Substitutions in a minibinder against an AIM24 family protein

The target is an AIM24 family protein from the PVC group, possibly a single domain of it, and the binder has 92 residues. Every structure and binding outcome here is computed, and nothing has been measured.

Target sequence: MIRCLPRGICSPSYHLEGEGHQAEILFNAFGEGGELVIDGRSLTVEKQGFLSGSWALVDGGRVMATAGKTSAFTRTIEGEGPSGAFRLNAESVFGRTMLLETRNGTAVISPDHAFTRRASIGGPAADFTTACFAFWLTGMLWRRAAKNSSTAHSHPVG

Starting design: GIKETEITGKITSPDTLEVTIEGKRYRIIAEGQNVFTITNIDSNAPVPEDDLKTLTDSAKILQNGEPVKYPNVSYEATLDGDDVKIIKITDN

Predicted structure:
């Protein structure tokens, strides 16, 4: 069990703790990048390319993990972490619960409380870095979903 | 009464979804988060406003996993691989 505790009103960041480890999960104010501080070691999350759903987790220029959405019309993310491949899937088409599939089985990333933004990661993950990165990606998807604006266009030909 | 409108479709590329509503075929292209371009496949006509709203709601549901809530409208959705089925339920 990893507890995911929001750090305050003015920041979407989280403190993660469990399994003998701790981390800080930070989201950039602008863009879709961020930072993971895992047991005091700072790693950067970088948005990759011009596509809407690719990220890398970087330590001093070294790529520690990668992740990409498989489609704009799902919340499925496939990635490679320090201990191998992982997949992050929505539990259903609706809702905020995500399933983290690794070689060690399936962990559940879910909100615990409607009003406090508390969350948890329950079940096996391949390593703590993968769990933290998966949580950051989940938080990014939650932030995307919270935006209330959209633009749709009808484009007649001619 | 209760009316069900079926929207069936297929994800044809990472940014493209092709759907059918009551025999009418549409292409939805994701331009970004919550930003979609929606066109008729079979004609040059503008997308009817009711279809545009339904398609936009459907795209948002699939992209974000958030329920769309109106007083008299709800959605059910399933995704099986690339195959999409959405049911819009209207209670008039």
């Amino acid at each position: 069990m990893i507890r995911c505790l929001p750090r305050g009103i003015c920041s979407p960041s989280y403190h993660l703790e469990g399994e003998g480890h701790q981390a800080e999960i930070l989201f950039n104010a602008f863009g879709e990048g961020g930072e993971l501080v895992i047991d005091g070691r700072s790693l950067t999350v970088e948005k990759q390319g011009f596509l809407s759903g690719s990220w890398a987790l970087v330590d001093g220029g070294r790529v520690m993990a990668t992740a990409g959405k498989t489609s704009a019309f799902t919340r499925t993310i496939e990635g490679e972490g320090p201990s191998g491949a992982f997949r992050l899937n929505a539990e259903s088409v609706f809702g905020r619960t995500m399933l983290l599939e690794t070689r060690n089985g399936t962990a559940v990333i879910s909100p615990d409380h409607a009003f406090t933004r508390r969350a948890s990661i329950g079940g096996p993950a391949a390593d703590f870095t993968t769990a933290c990165f998966a949580f950051w990606l989940t938080g990014m998807l939650w932030r995307r979903a919270a935006k209330n604006s959209s633009t749709a266009h009808s484009h007649p030909v001619g | 009464g209760i009316k069900e409108t079926e929207i069936t479709g297929k994800i044809t590329s990472p940014d493209t979804l092709e759907v059918t509503i009551e025999g009418k075929r549409y292409r939805i292209i994701a331009e970004g988060q919550n930003v979609f371009t929606i066109t008729n496949i079979d004609s040059n006509a503008p997308v009817p406003e009711d279809d545009l709203k339904t398609l936009t709601d459907s795209a948002k549901i699939l992209q974000n996993g958030e329920p769309v809530k109106y007083p008299n409208v709800s959605y059910e959705a399933t995704l099986d691989g690339d195959d999409v089925k959405i049911i819009k339920i209207t209670d008039n």

The starting binder surrounds target loop residue F73 with I11, L17, I28, A30, F36 and L62. Its I61, P67 and A77 meet target F94, on another loop. Its fourth strand and the preceding loop form backbone hydrogen bonds with target T151 and H153. Each design is built on and compared with the best so far, called the incumbent.

1. Q33E/I38V. Binder Q33 rests against target R144, and I38 makes a backbone hydrogen bond with target H153. Predicted affinity is essentially unchanged, and the starting design remains the incumbent. V38 adds a backbone bond to target H155. E33 forms a salt bridge with target K147 but sits near the like charge of target E32, so attraction and repulsion may cancel.

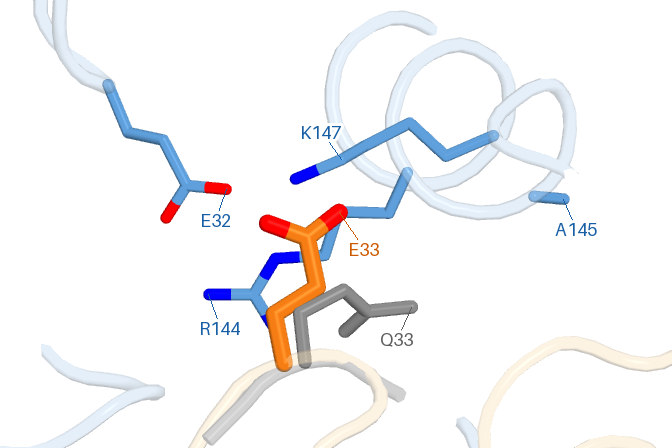
Q33E beside target E32, R144, A145 and K147, with the old side chain gray, the new one orange and target residues blue. Throughout, dashed lines are the polar contacts of just the one model drawn; the text follows the consensus of the predictions, so the two can differ.

2. L17I/Q63H/L79M. Binder L17 contacts target F73, L79 contacts target T74, and Q63 only grazes that loop. The design comes out behind in the prediction and is dropped. It has no reliable placement on the target, so contacts cannot explain the result.

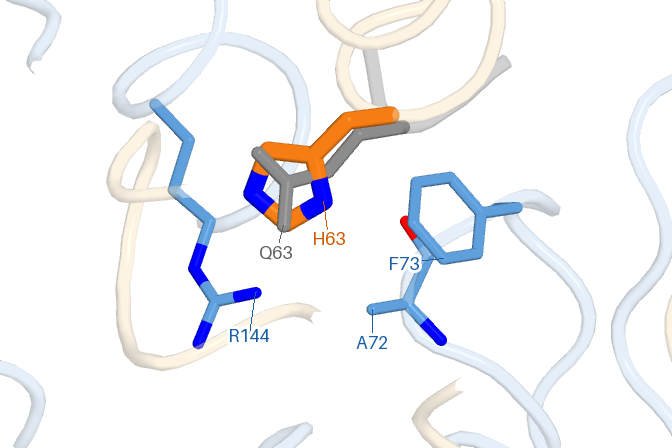
Q63H with target A72, F73 and R144.

3. F36L/Q63E/E66S. Binder F36 touches target F73 and bonds through its backbone to target T151 and H153. Q63 skims the target's F73 loop, and E66 lies against target A145. Predicted affinity increases greatly, making this the incumbent. L36 keeps the backbone bonds and trades F73 for target A152, S66 hydrogen-bonds to the A145 backbone, and E63 makes only glancing contact. Binder Q33 leaves target R144 to bond with target E32 and K47. Smaller side chains at 36 and 66 may allow a closer fit, though no substitution is isolated.

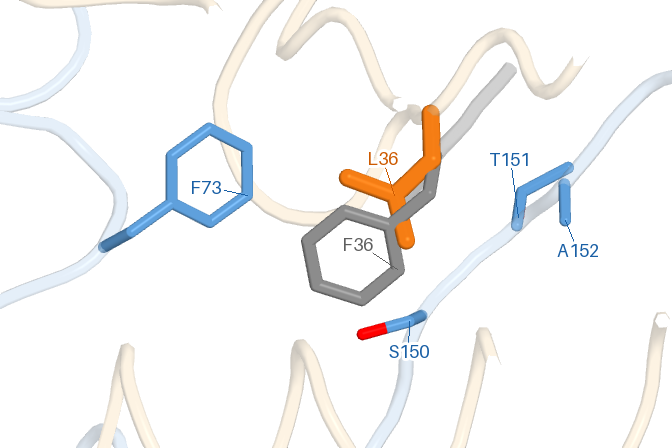
F36L with target F73, S150, T151 and A152.

4. P14D/L52Q. The backbone of binder P14 bonds to target S71 and A72, while L52 brushes target A152. The modelled interaction gets stronger, and both substitutions carry forward. D14 keeps those bonds, and Q52 has no lasting contact. The binder shifts, giving up backbone bonds to target T151, while its L36 reaches target F73 and its S13 and E63 gain backbone bonds to target S71 and K69, respectively. Removing proline's rigid ring may help the loop settle, but either substitution could be responsible.

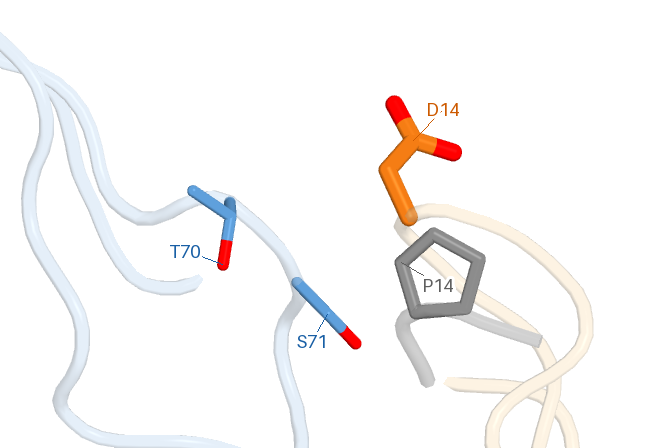
P14D with target T70 and S71.

5. G32M/Y70L/E76M. All three binder residues are peripheral, with G32 near target F50 and L51, Y70 near target A152, and E76 near target F94. The set is predicted to destabilize the complex severely and is discarded. The replacements remain peripheral, and binder S13 loses its bond to target S71. These small contact changes do not explain so large a loss.

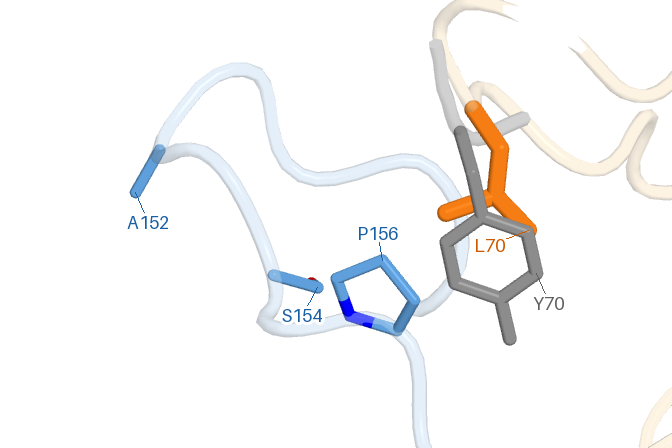
Y70L with target A152, S154 and P156.

6. I38V/I61L. Binder I38 by now has no steady partner on the target, and I61 lies against target F94. Predicted affinity increases, and this design becomes the incumbent. V38 also stays clear of the target, while L61 keeps F94. Binder P67 rejoins F94, V68 meets target H153, and the S66 backbone bonds to target N148. Leucine's different branching may seat the helix and following loop better, although I38V could contribute indirectly.

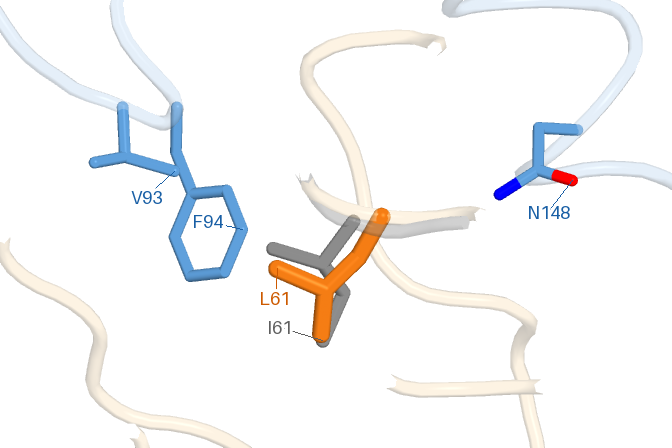
I61L with target V93, F94 and N148.

7. Y70W/E76D/T78E. Binder Y70 now leans on target H153, E76 has no steady contact, and T78 grazes target V93. The design comes out far behind in the prediction, so the incumbent stands. W70 finds no stable partner, and the new acids only skim target V93 and F94. Binder V68 also loses H153, and E63 loses its bond to target K69. The larger ring may fit poorly beside the histidine.

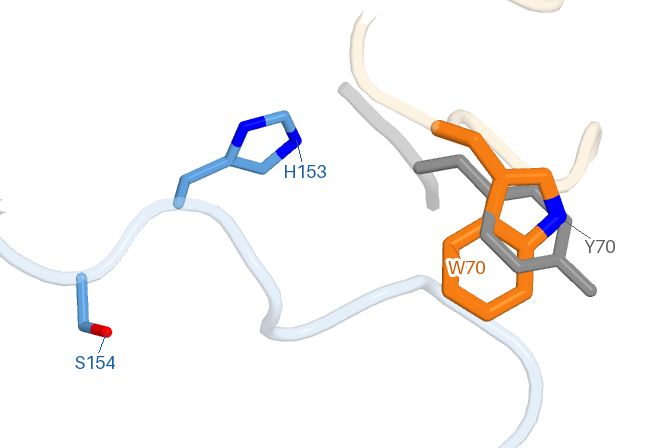
Y70W with target H153 and S154.

8. L17A/Y70W. Binder L17 is part of the pocket around target F73, and Y70 contacts target H153. The modelled interaction gets much weaker, and neither substitution is kept. W70 lies against target A152 instead. A17 still touches F73, but binder L36 and L62 no longer do. Alanine may leave the pocket underfilled, though Y70W is shared with design 7 and could account for much of the loss.

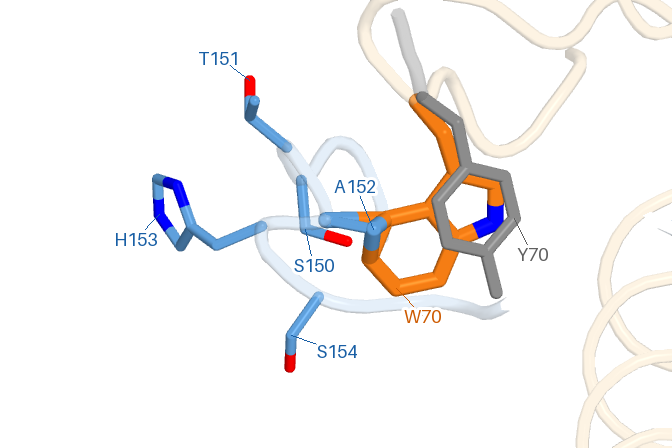
Y70W with target S150, T151, A152, H153 and S154.

9. E63L/G65R/V68R. Binder E63 hydrogen-bonds to target S52, touches target A72 and makes a backbone bond to target K69. G65 is close to target R75 and F94, and V68 contacts target H153. Predicted affinity decreases sharply, and the design is set aside. No dependable complex emerges. Leucine cannot make a side-chain hydrogen bond, and the arginines may crowd the interface or be repelled by R75.

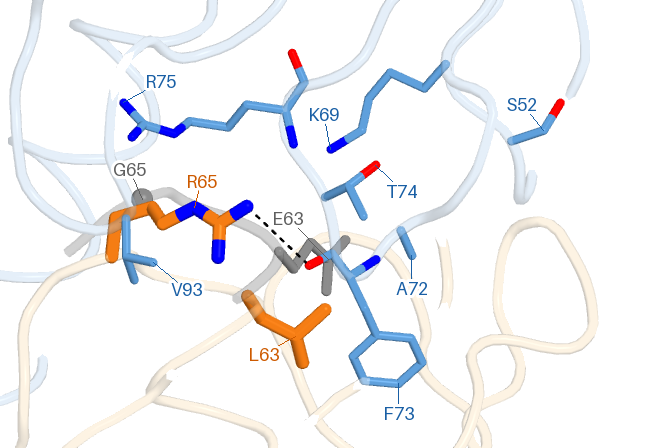
E63L and G65R with target S52, K69, A72, F73, T74, R75 and V93.

10. D14N/N64R. Binder D14 shares a backbone bond with target A72, and N64 rests on target N148. The pair is predicted to be very harmful and is not retained. N14 preserves the bond, while R64 touches target R144 as well as N148. Binder L36, E63 and V68 lose contacts with target F73, K69 and H153, respectively. Repulsion between the arginines is a plausible cause, though the charge lost at 14 may also matter.

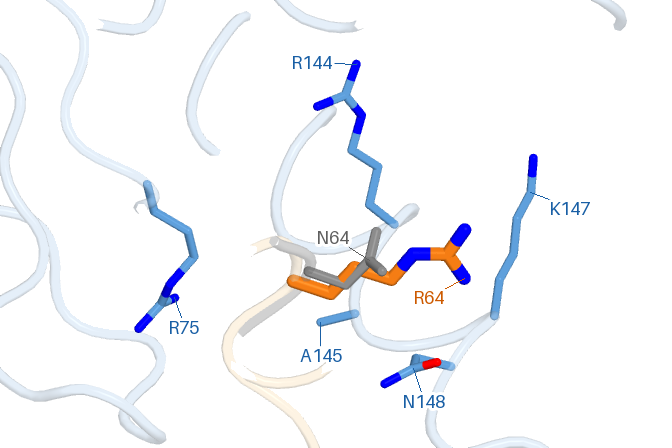
N64R with target R75, R144, A145, K147 and N148.

11. I28Y/Q33W. Binder I28 lines the pocket for target F73, and Q33 hydrogen-bonds to target E32 and K47. Predicted affinity decreases steeply, leaving the incumbent in place. The binder's position becomes uncertain. Tyrosine may overfill the pocket, and tryptophan lacks the amide that lets glutamine both donate and accept hydrogen bonds.

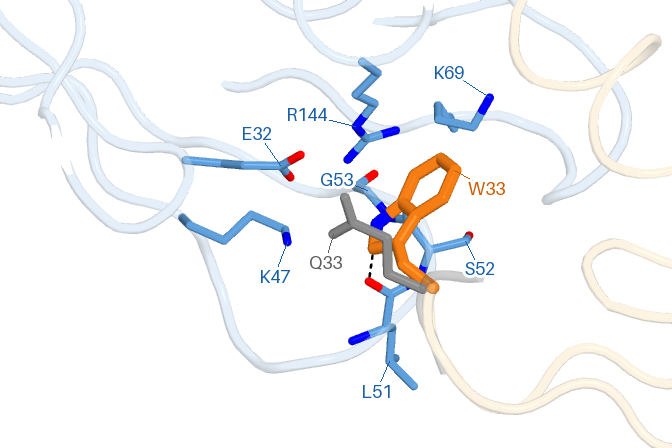
Q33W with target E32, K47, L51, S52, G53, K69 and R144.

12. S13N/G32R/K53R. Binder S13 brushes target S71, G32 target F50 and L51, and K53 target H153. The substitutions are predicted to be harmless but bring no clear gain, so they are not carried forward. R32 rests on F50, N13 stays marginal, and R53 has no steady contact. These edge positions seem to have room to spare, so bulk at 32 alone is unlikely to explain design 5.

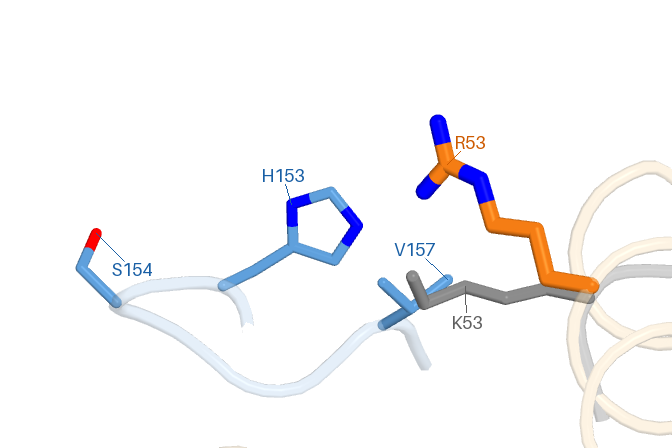
K53R with target H153, S154 and V157.

13. K60T/Y70S. Binder K60 just reaches target N148, and Y70 sits against target H153. The design falls far behind in the prediction and is dropped. T60 contacts N148, but S70 loses hold of the target. Binder Q33 gives up its bonds to target E32 and K47, and S66 its bond to target A145. Serine is probably too small to replace the ring. Smaller and larger replacements for Y70 have now both accompanied large losses, though never alone.

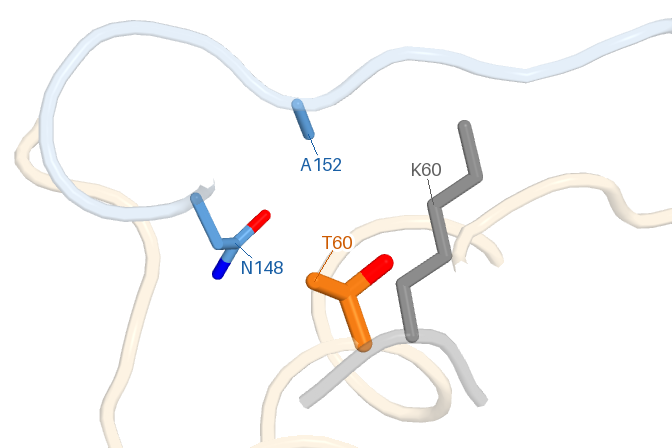
K60T with target N148 and A152.

14. Q33E/E63L. Binder Q33 bonds to target E32 and K47, and E63 to target S52 and K69. Together the substitutions are predicted to destabilize the complex greatly, and the incumbent holds. No trustworthy arrangement is found, as in design 9, which shares E63L. Q33E was tolerated in design 1, but here it replaces a hydrogen-bond donor to E32 with a like charge, so both substitutions are suspect.

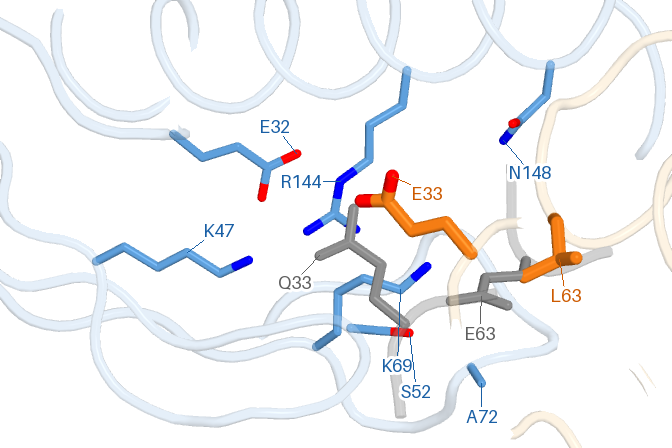
Q33E and E63L with target E32, K47, S52, K69, A72, R144 and N148.

15. G32S/A59I/L61H. Binder G32 lies near target F50 and L51, A59 touches target F73, and L61 touches target F94. The modelled interaction gets far weaker, and the design is discarded. The binder cannot be placed with confidence. Since position 32 accepted arginine, likelier causes are isoleucine crowding F73 or polar histidine disturbing the greasy contact with F94.

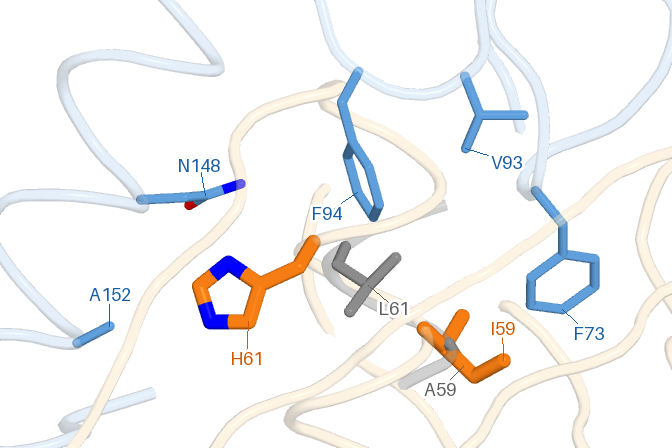
L61H and A59I with target F73, V93, F94, N148 and A152.

16. L36M/E63D/K69Y. Binder L36 contacts target F73, E63 bonds to target S52 and K69, and the binder's own K69 rests on target S149. Predicted affinity decreases by a wide margin, and none of the three is kept. The binding mode is again unresolved. Aspartate preserves the charge but may be too short to reach S52, although the other substitutions could equally be responsible.

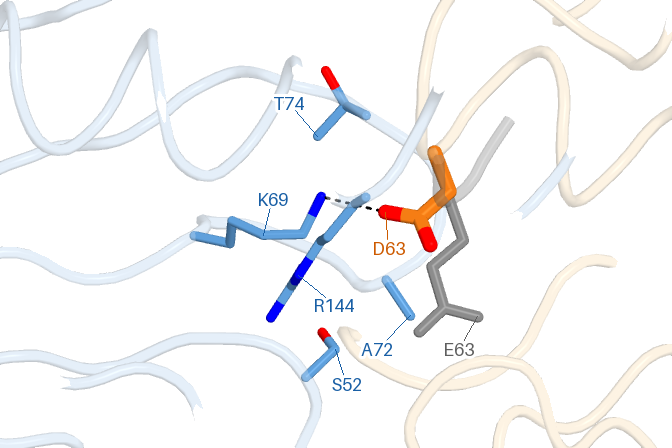
E63D with target S52, K69, A72, T74 and R144.

The best overall is design 6, which carries P14D/F36L/I38V/L52Q/I61L/Q63E/E66S. It comes out far ahead of the start in the prediction, with a confidently modelled interface.

Final design: GIKETEITGKITSDDTLEVTIEGKRYRIIAEGQNVLTVTNIDSNAPVPEDDQKTLTDSAKLLENGSPVKYPNVSYEATLDGDDVKIIKITDN

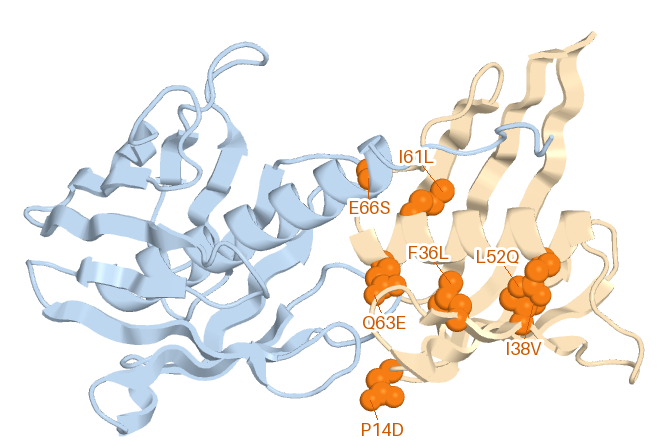
The final complex, with the target pale blue, the binder pale orange and the side chains that differ from the start as orange spheres.

The predictions favor a binder that encloses the target's two loop phenylalanines in well-fitted hydrophobic surfaces. Target F73 takes the aliphatic side chains of binder I11, L17, I28, A30, L36, A59 and L62. Target F94 takes binder L61, P67, Y75 and A77, and target H153 takes V68 and Y70.

Around these, the favored polar residues on the binder are glutamine at 33 for target E32 and K47, glutamate at 63 for target S52, and serine at 66 for the backbone of target A145. Binder positions 13, 32 and 53 appear tolerant. The predictions argue against markedly shrinking or enlarging the F73 pocket residues, putting a polar residue at 61 or an arginine beside target R144, and replacing binder E63 or Y70. Because substitutions always came in groups, each single-position preference remains an inference.